Interviewer: We start with a 66-residue minibinder against a CHAD domain-containing protein from Deinococcus.

The target sequence is: MATRTSPEKKLQKLWPKLTAGDPKAVHEARKLTRRASAELAASGAPKSARRAWRDLRRAAAALRDHDVAGDHIAAALEEAGRPPGEVAGFRADWAARRAELLAQTEWPPPPQGALRPDDFGQRVRKALRREARDLLDEAPRVLRARRAETWHDWRKRLKHYRYILELQDKAPAVLTDTLDALGRMQDAEVVRTLLTEQGLVPGQREELQKREKDARLASQARVRELWPELKQHLKAQRKAGVK

The starting binder is: MITKNELIDIFFEISRYFSEKGNLRLVTNALVFFFRLWDYYFNGGKKDYDDDDFDDYDDFLDELKL

Co-folded model of the target and the binder:
């Protein structure tokens, strides 16, 4: 098992560019916070250590999300045939908004301290066993649930499991396919919420509602189709390291 | 069938809605969310980014009380 440079050491080198708002540094910091959070969760770290890395993740998130959204919206405008002047105007407005976001960003103190105890590998395997057990126990109820919150809570737990697994292994296709389907289902629920609970009445509302309802139902069916194979994976992980 | 221009118009309607609420974070998250719909509708679900790049998306969902 090869050891990479610790997230805290990488963050220390990144810090000047990060706080200046450099897009590459913001992206790298987000990746470091995800890895650090998974390591701390797997090792059972104190709440204060986990909060420090979460605070950094949250401080950087608006800038990262803004950068990705800007690139994709500009591409969408071009694909829809919008005039180049409109695209340029969007990019200028988006850059001005980015400067405002950066000015509003309050960077927390850089997280400190080693993330990995001596028995890290054993803690990761124990965490995977615990999470696999809980996911298996919850699944029959979740897969029958009518409420989106129940599916969403299980999705978050499955994402957490994937992050811990990826500390040592590549996630199997069934896991990533299940998470993709759960993600599609959740995005459809966001549409439903915006249209029914937030009071948005966009053009094409009826067609949007129909398409997203169909996608939600198809995604639920897809998760149920994947479940037998995912169940086998989780059962194997629940038993791993007992031998 | 929703066209590309219709979906773009929905993007900007949602952006104005959240902008009027004065929360730049919600505006950004709403636009990120609508780009995900763009990929579902027009790119066959293919994404140029990892879904996990948006670590705060779950926080956004929780703020909408989903």
């Amino acid at each position: 098992m090869a050891t990479r440079t610790s997230p805290e050491k990488k963050l220390q080198k990144l810090w000047p560019k990060l706080t200046a708002g450099d897009p590459k540094a913001v992206h790298e910091a987000r990746k470091l916070t995800r890895r650090a959070s998974a390591e701390l969760a797997a090792s059972g770290a104190p709440k204060s250590a986990r909060r420090a890395w979460r605070d950094l993740r949250r401080a950087a998130a608006a800038l990262r999300d803004h950068d990705v959204a800007g690139d994709h919206i500009a591409a969408a405008l071009e694909e829809a045939g919008r005039p180049p002047g409109e695209v340029a105007g969007f990019r200028a407005d988006w850059a001005a908004r980015r400067a405002e976001l950066l000015a509003q960003t309050e960077w927390p103190p850089p997280p400190q301290g080693a993330l990995r105890p001596d028995d890290f590998g054993q803690r990761v395997r124990k965490a995977l066993r615990r999470e696999a057990r809980d996911l298996l126990d919850e699944a029959p109820r979740v897969l029958r649930a009518r409420r989106a919150e129940t599916w969403h809570d299980w999705r978050k737990r499955l994402k957490h499991y994937r992050y811990i697994l990826e500390l040592q292994d590549k996630a199997p296709a069934v896991l990533t396919d299940t998470l993709d389907a759960l993600g599609r289902m959740q995005d459809a629920e966001v549409v439903r919420t915006l249209l029914t609970e937030q009071g948005l009445v966009p053009g094409q509302r009826e067609e949007l509602q129909k398409r997203e309802k169909d996608a939600r139902l198809a995604s639920q069916a897809r998760v149920r189709e994947l479940w037998p194979e995912l169940k086998q994976h989780l059962k194997a992980q629940r038993k791993a390291g007992v031998k | 069938m929703i066209t590309k221009n219709e979906l773009i118009d929905i993007f900007f309607e949602i952006s104005r809605y959240f902008s009027e609420k004065g929360n730049l974070r919600l505006v950004t998250n709403a636009l990120v969310f609508f780009f995900r719909l763009w990929d579902y509708y027009f790119n066959g679900g293919k994404k140029d980014y990892d879904d996990d790049d948006f670590d705060d998306y779950d926080d956004f969902l929780d703020e909408l009380k989903l």

How does it sit on the target?

Designer: All structures and outcomes here are computed, not measured. The binder's first helix lays I8, F12 and I14 against hydrophobic target residues, including L77, F90 and L200. Its second helix touches target H72 and I73 on one side, and V191 and E212 on the other. An acidic loop and third helix face target arginines and lysines.

Interviewer: The first round is L61M, where the binder's third helix rests on target H152 and Q186. Would it bind any differently?

Designer: No, the prediction is essentially unchanged, so the start remains the incumbent, our best design so far. Methionine lies against target V190 instead, perhaps trading one modest contact for another.

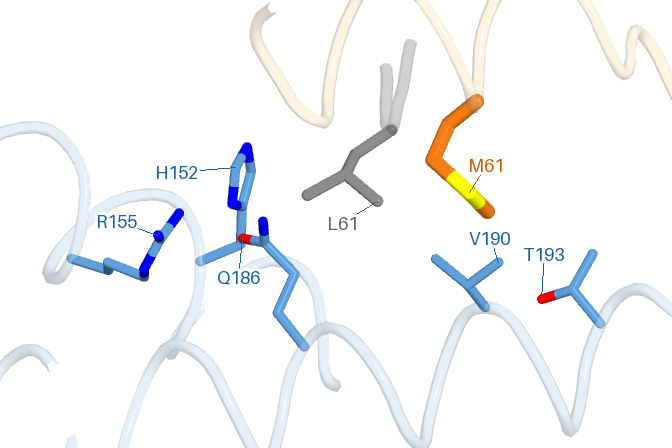
L61M near target H152, Q186 and V190, with the old side chain gray, the new one orange and target residues blue. These views use one predicted model apiece and draw its polar contacts as dashes; the text follows the consensus of the predictions, so the two can differ.

Interviewer: In the second helix, binder L37 touches target V191. If L37R were the only difference, would binding remain the same?

Designer: No, it is predicted to decrease. Arginine keeps that contact and forms salt bridges with target D187 and E212, but binder Y40 loses its hydrogen bond to D187, and binder Y41 its packing on E212. The new charge pairs may come at the tyrosines' expense.

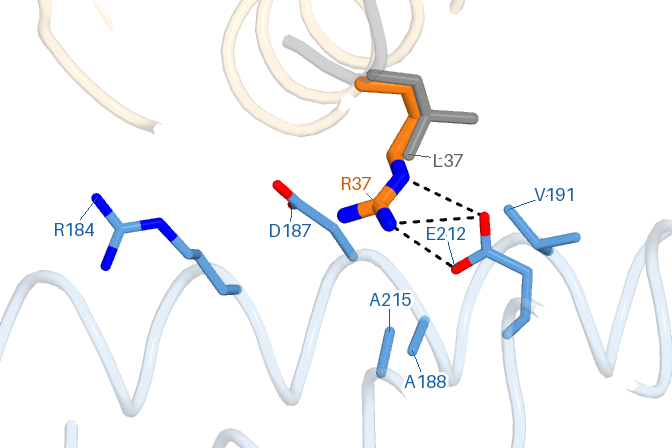
L37R with target D187, V191 and E212.

Interviewer: Binder I2 touches target Q204, E207 and L208; binder Y17 hydrogen-bonds to target Q198 and touches L200; binder D53 pairs with target R64. I2N/Y17L/D53R: good idea or bad idea?

Designer: Bad idea; predicted binding drops sharply. N2 and R53 only graze the target, while L17 touches Q198 without hydrogen bonds. Lost packing and a lost salt bridge could both matter, but their effects can't be separated.

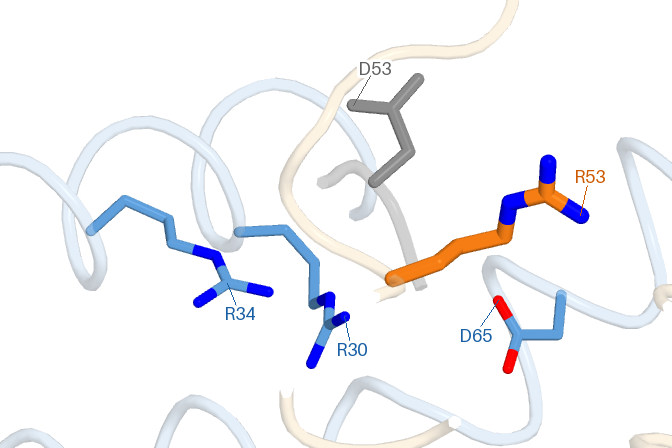
D53R near target R30, R34 and D65, with the old binder laid onto the new pose.

Interviewer: Binder I8, in the first helix, nestles against target A76 and L77. Will the target be bound less tightly after I8W?

Designer: Yes, far less tightly in the model. Tryptophan contacts target I73 and A76, while binder N5 and D9 lose their polar links to target R82, and N5 its bond to A80. The large ring probably pushes this stretch out of position.

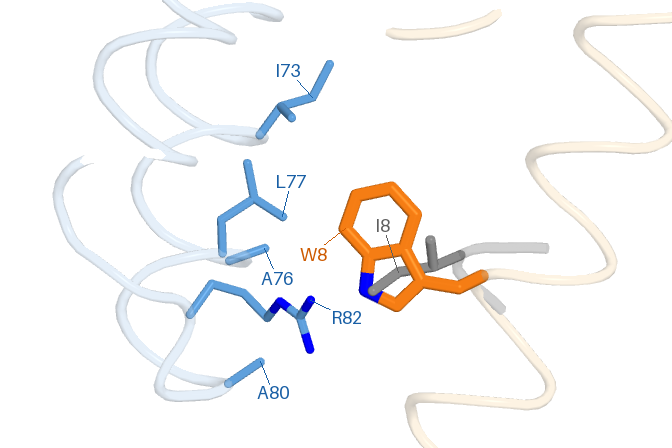
I8W among target I73, A76, L77 and R82.

Interviewer: Binder E13 rests on target P202, S15 brushes target R97, and F35 meets target H72. Is E13P/S15R/F35Y harmful or helpful to the complex?

Designer: Harmful, by prediction. Y35 adds a hydrogen bond to H72, but P13 has no stable contact and R15 puts a positive charge beside R97. Repulsion, or proline disturbing the first helix, could be responsible; neither is isolated here.

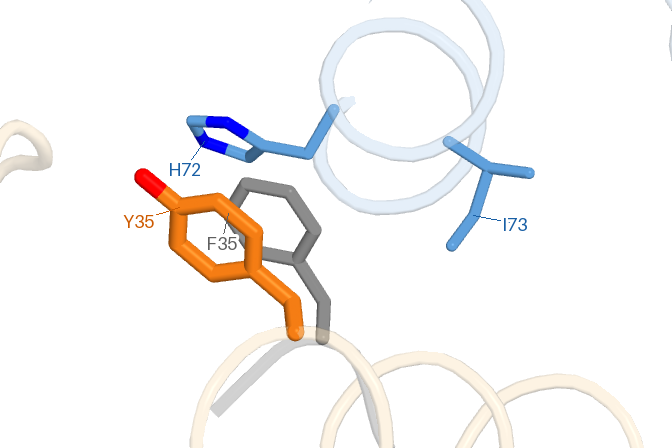
F35Y beside target H72 and I73.

Interviewer: Binder F12 contacts target F90, Y17 contacts target Q198 and L200, and L37 contacts target V191. If the incumbent acquires F12V/Y17H/L37N, which way would binding move?

Designer: Steeply downward, the prediction says. No reliable pose emerges, so contacts can't explain it. Making several packing residues smaller or more polar at once may remove too much hydrophobic surface.

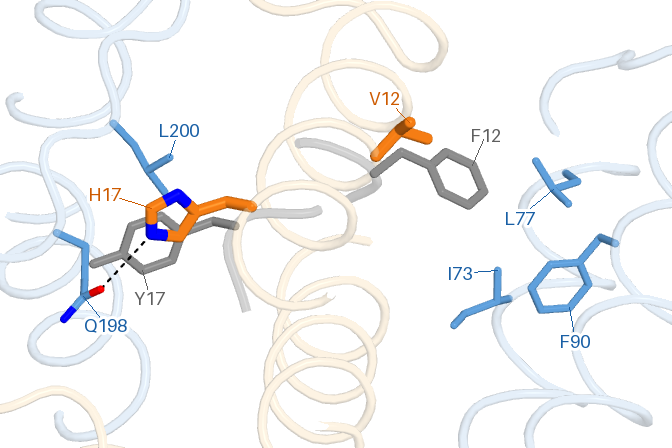
Y17H and F12V with target L77, F90, Q198 and L200.

Interviewer: Binder Y41, in the second helix, lies against target L208, R211 and E212, and hydrogen-bonds to E212. Would Y41R bind any differently?

Designer: Yes, much more weakly, as computed. Arginine could in principle pair with the glutamate, but the binder's placement is too uncertain to describe. Possibly a flexible, charged chain cannot replace the ring.

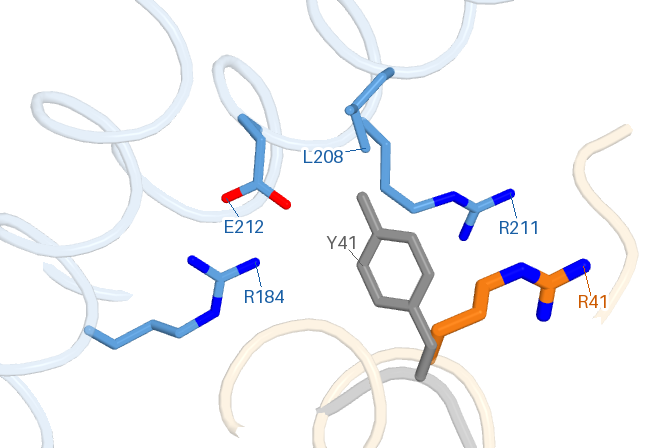
Y41R with target L208, R211 and E212.

Interviewer: Binder N5 hydrogen-bonds to target A80 and R82, while binder D53 and D59 pair with target R64 and R58. With N5Y/D53W/D59Q, would binding remain the same?

Designer: No, it is expected to fall. Y5 keeps the bond to A80's backbone but loses R82, W53 leans on target V68, and Q59 scarcely reaches R58. The added packing apparently fails to repay the lost polar contacts, though no single mutation can be blamed.

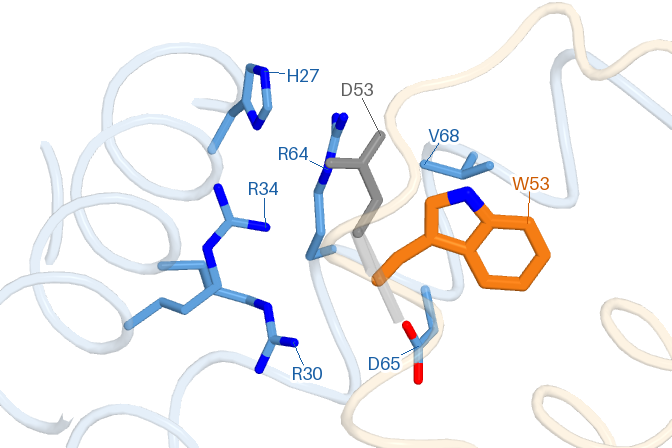
D53W near target R64, D65 and V68.

Interviewer: Back to binder Y41, with its ring on target L208 and R211 and its hydrogen bond to E212. Y41F: good idea or bad?

Designer: Bad; modelled affinity falls a long way. Phenylalanine still contacts L208 and R211 and adds target V191, but the E212 bond is gone, along with some packing elsewhere. Only the hydroxyl is removed, which suggests that its bond helps seat the binder.

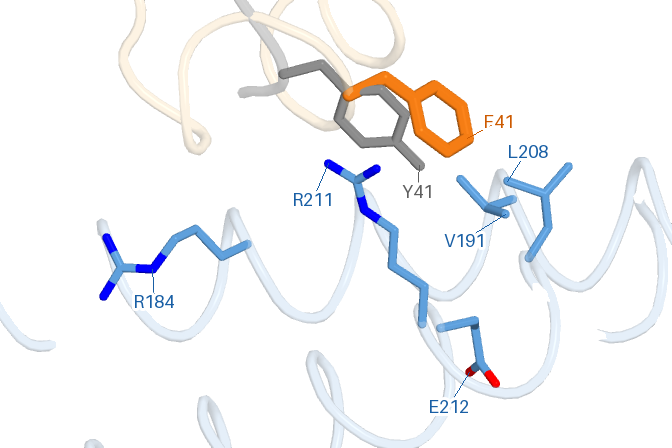
Y41F with target V191, L208, R211 and E212.

Interviewer: Binder F35, in the second helix, rests on target H72. Will the target be held less tightly after F35V?

Designer: No, more tightly by prediction, and this becomes the incumbent. Valine keeps H72 and also reaches target A69. A compact side chain may let the helices fit together better.

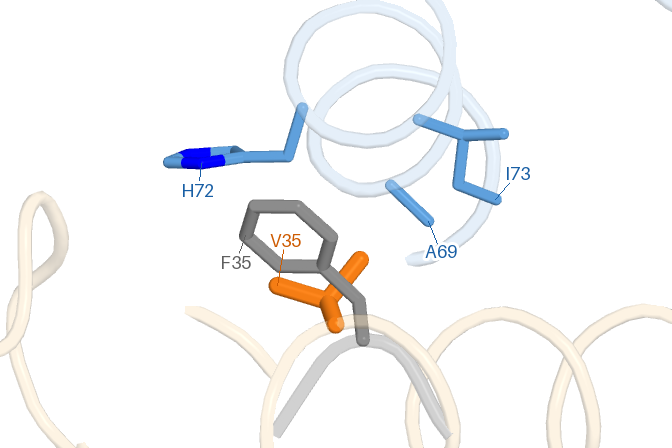
F35V beside target A69, H72 and I73.

Interviewer: In this incumbent, binder N5 in the first helix hydrogen-bonds to target R82. Is N5D harmful or helpful?

Designer: Neither; it is predicted to be roughly neutral and isn't kept. Aspartate makes a salt bridge with R82, so either kind of polar link seems to serve.

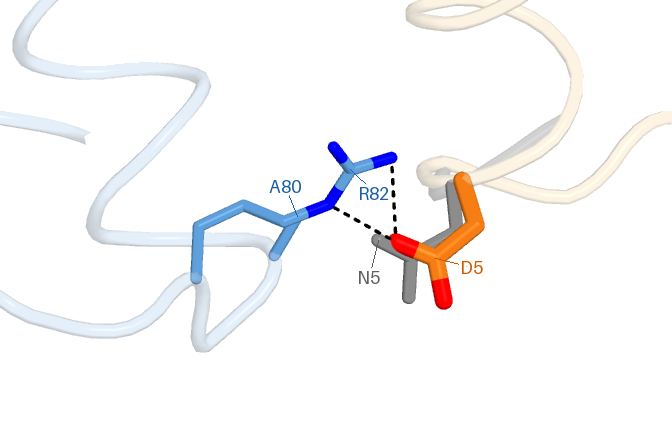
N5D with target A80 and R82.

Interviewer: Further along that helix, binder I14 touches target L194 and L200. If the incumbent acquires I14V, where does binding go?

Designer: Probably nowhere; the prediction stays flat, and I14 stays. Valine holds L200 but lets go of L194, a contact that appears dispensable from this position.

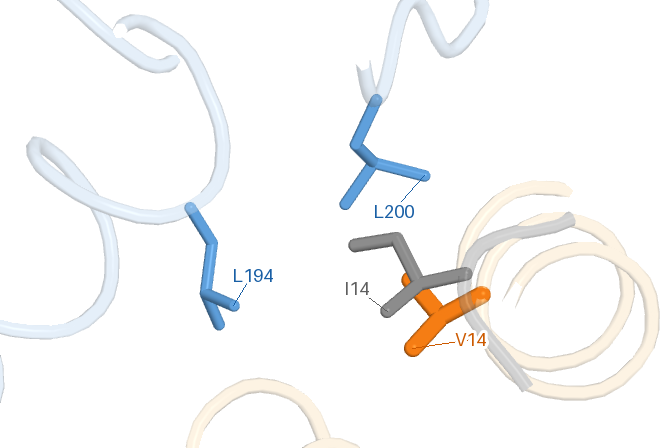
I14V with target L194 and L200.

Interviewer: Binder L31, in the second helix, now sits against target I73. Would L31G bind any differently?

Designer: Yes, more strongly in the model, so it joins F35V in the incumbent. Glycine hardly contacts target A69 and I73, but binder S19 gains a hydrogen bond to target R97, and binder V27 meets target W94. Glycine usually destabilizes a helix, yet here the freed space may let other residues approach.

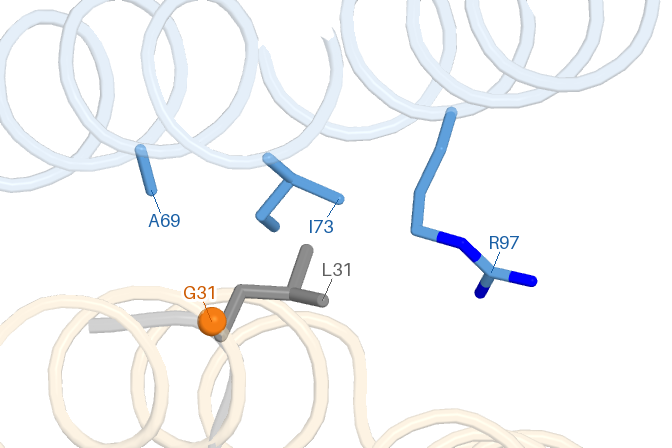
L31G near target A69, I73 and R97.

Interviewer: Binder D55, in the third helix, has a backbone hydrogen bond with target D65. If D55L were the only difference, would binding remain the same?

Designer: Yes, about the same by prediction, and the incumbent stands. Leucine preserves that bond, which plausibly depends little on the side chain.

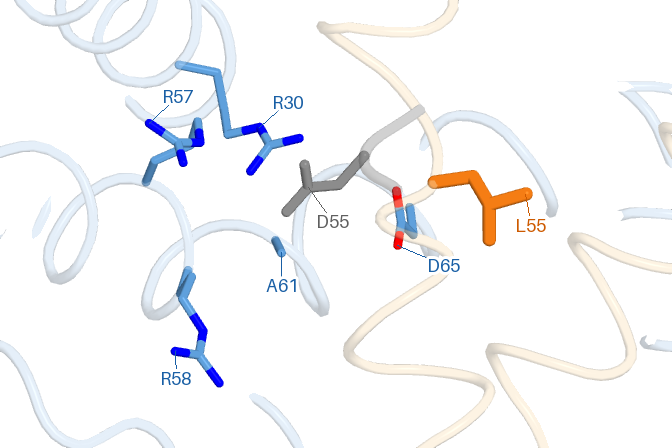
D55L near target R30, A61 and D65.

Interviewer: Binder L61 now rests on target V190. L61N: good idea or bad?

Designer: Neither, really. Computed binding holds steady, so leucine remains. Asparagine keeps V190 and hydrogen-bonds to target T193, while contacts slip elsewhere. Together with the methionine result, this suggests a tolerant position.

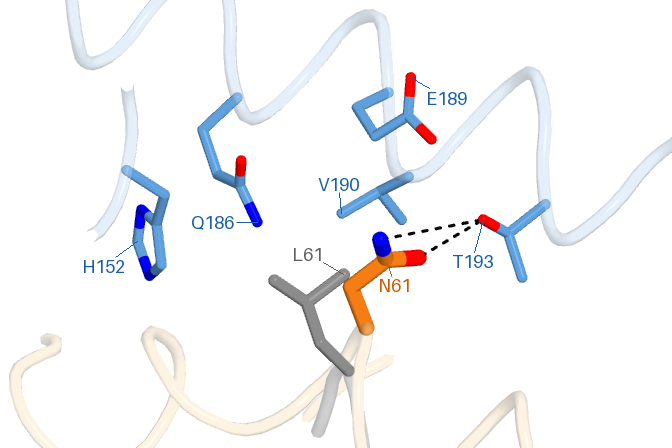
L61N with target E189, V190 and T193.

Interviewer: In the second helix, binder F33 touches target V190, V191 and L194, and F34 touches target I73 and A76. Binder D51, in the loop, lies near target D180. Will binding be less tight after F33L/F34Q/D51G?

Designer: No, it is predicted to be tighter, and all three enter the incumbent. L33 keeps V190 and V191, Q34 keeps I73, and G51 just skims target R162. Binder I2 and I10 also gain packing on target R211 and L208. Less bulk or relief of the repulsion with D180 could explain it, but the credit belongs to the set.

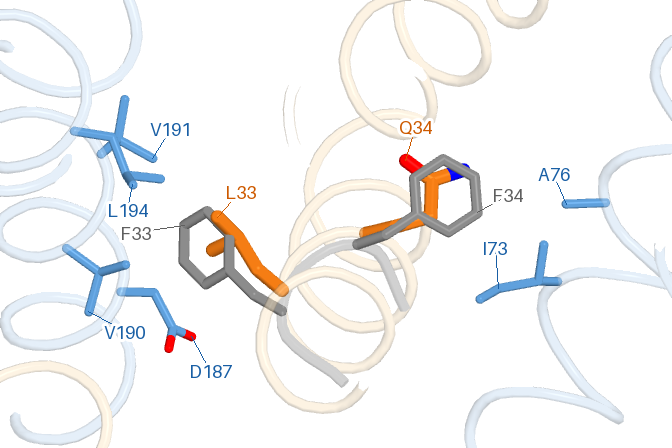
F33L and F34Q with target I73, A76, V190, V191 and L194.

Interviewer: Binder Y17, in the first helix, touches target Q198 and L200 and hydrogen-bonds to Q198's side chain and backbone. Is Y17F harmful or helpful?

Designer: Neither; the modelled effect is about neutral, and tyrosine stays. Phenylalanine loses the hydrogen bonds but keeps the packing. The ring seems sufficient here, unlike at binder position 41.

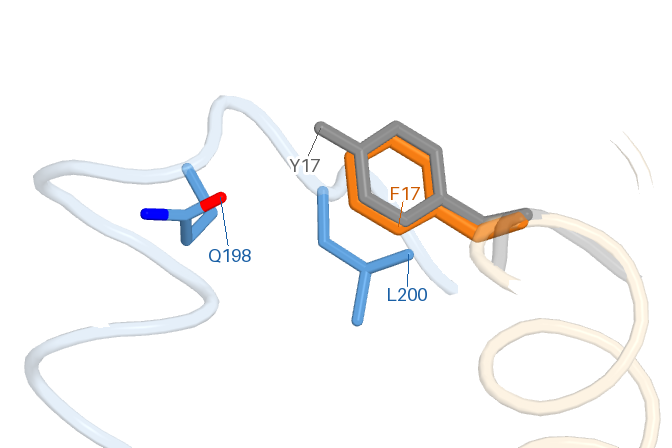
Y17F beside target Q198 and L200.

Interviewer: Which design comes out best overall?

Designer: The one carrying L31G/F33L/F34Q/F35V/D51G. It is predicted to bind far better than the start, with a confidently modelled interface.

Its sequence is: MITKNELIDIFFEISRYFSEKGNLRLVTNAGVLQVRLWDYYFNGGKKDYDGDDFDDYDDFLDELKL

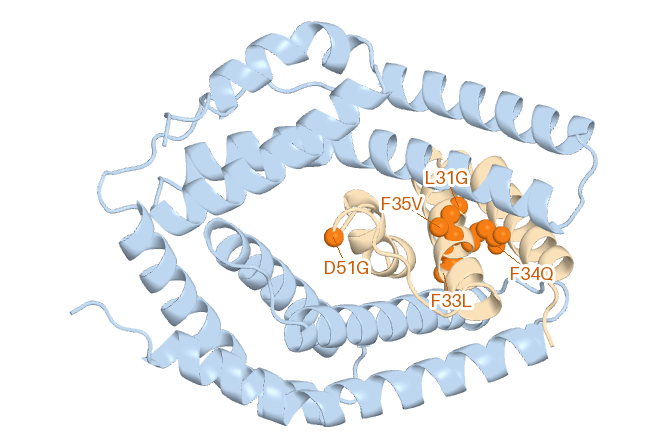
The whole final complex, with the target pale blue, the binder pale orange and side chains that differ from the start as orange spheres.

Interviewer: So what does this target want from a binder?

Designer: The predictions favor tyrosine at binder position 41, hydrogen-bonded to target E212, and moderate aliphatic side chains at 8 and 37, against target L77 and V191. They favor small residues at binder positions 31 and 35, facing the target helix that bears A69, H72 and I73. Binder L33, Q34 and G51 are supported only as a group.

Around these, the models accept either tyrosine or phenylalanine at binder position 17, against target Q198 and L200, and asparagine or aspartate at 5, beside target R82. Binder positions 14, 55 and 61 tolerate the mutations tried. Binder F11 and F12 pack against target F90, and the third helix's aspartates pair with target R155, K156 and K159, though no round isolates those contacts.

The predictions argue against tryptophan at binder position 8, arginine at 37, and arginine or phenylalanine at 41. Less directly, they caution against proline in the first helix, positive charge near target R97, and giving up several contacts at once. They favor making room along the second helix, while an extra hydrogen bond or salt bridge does not by itself promise a gain.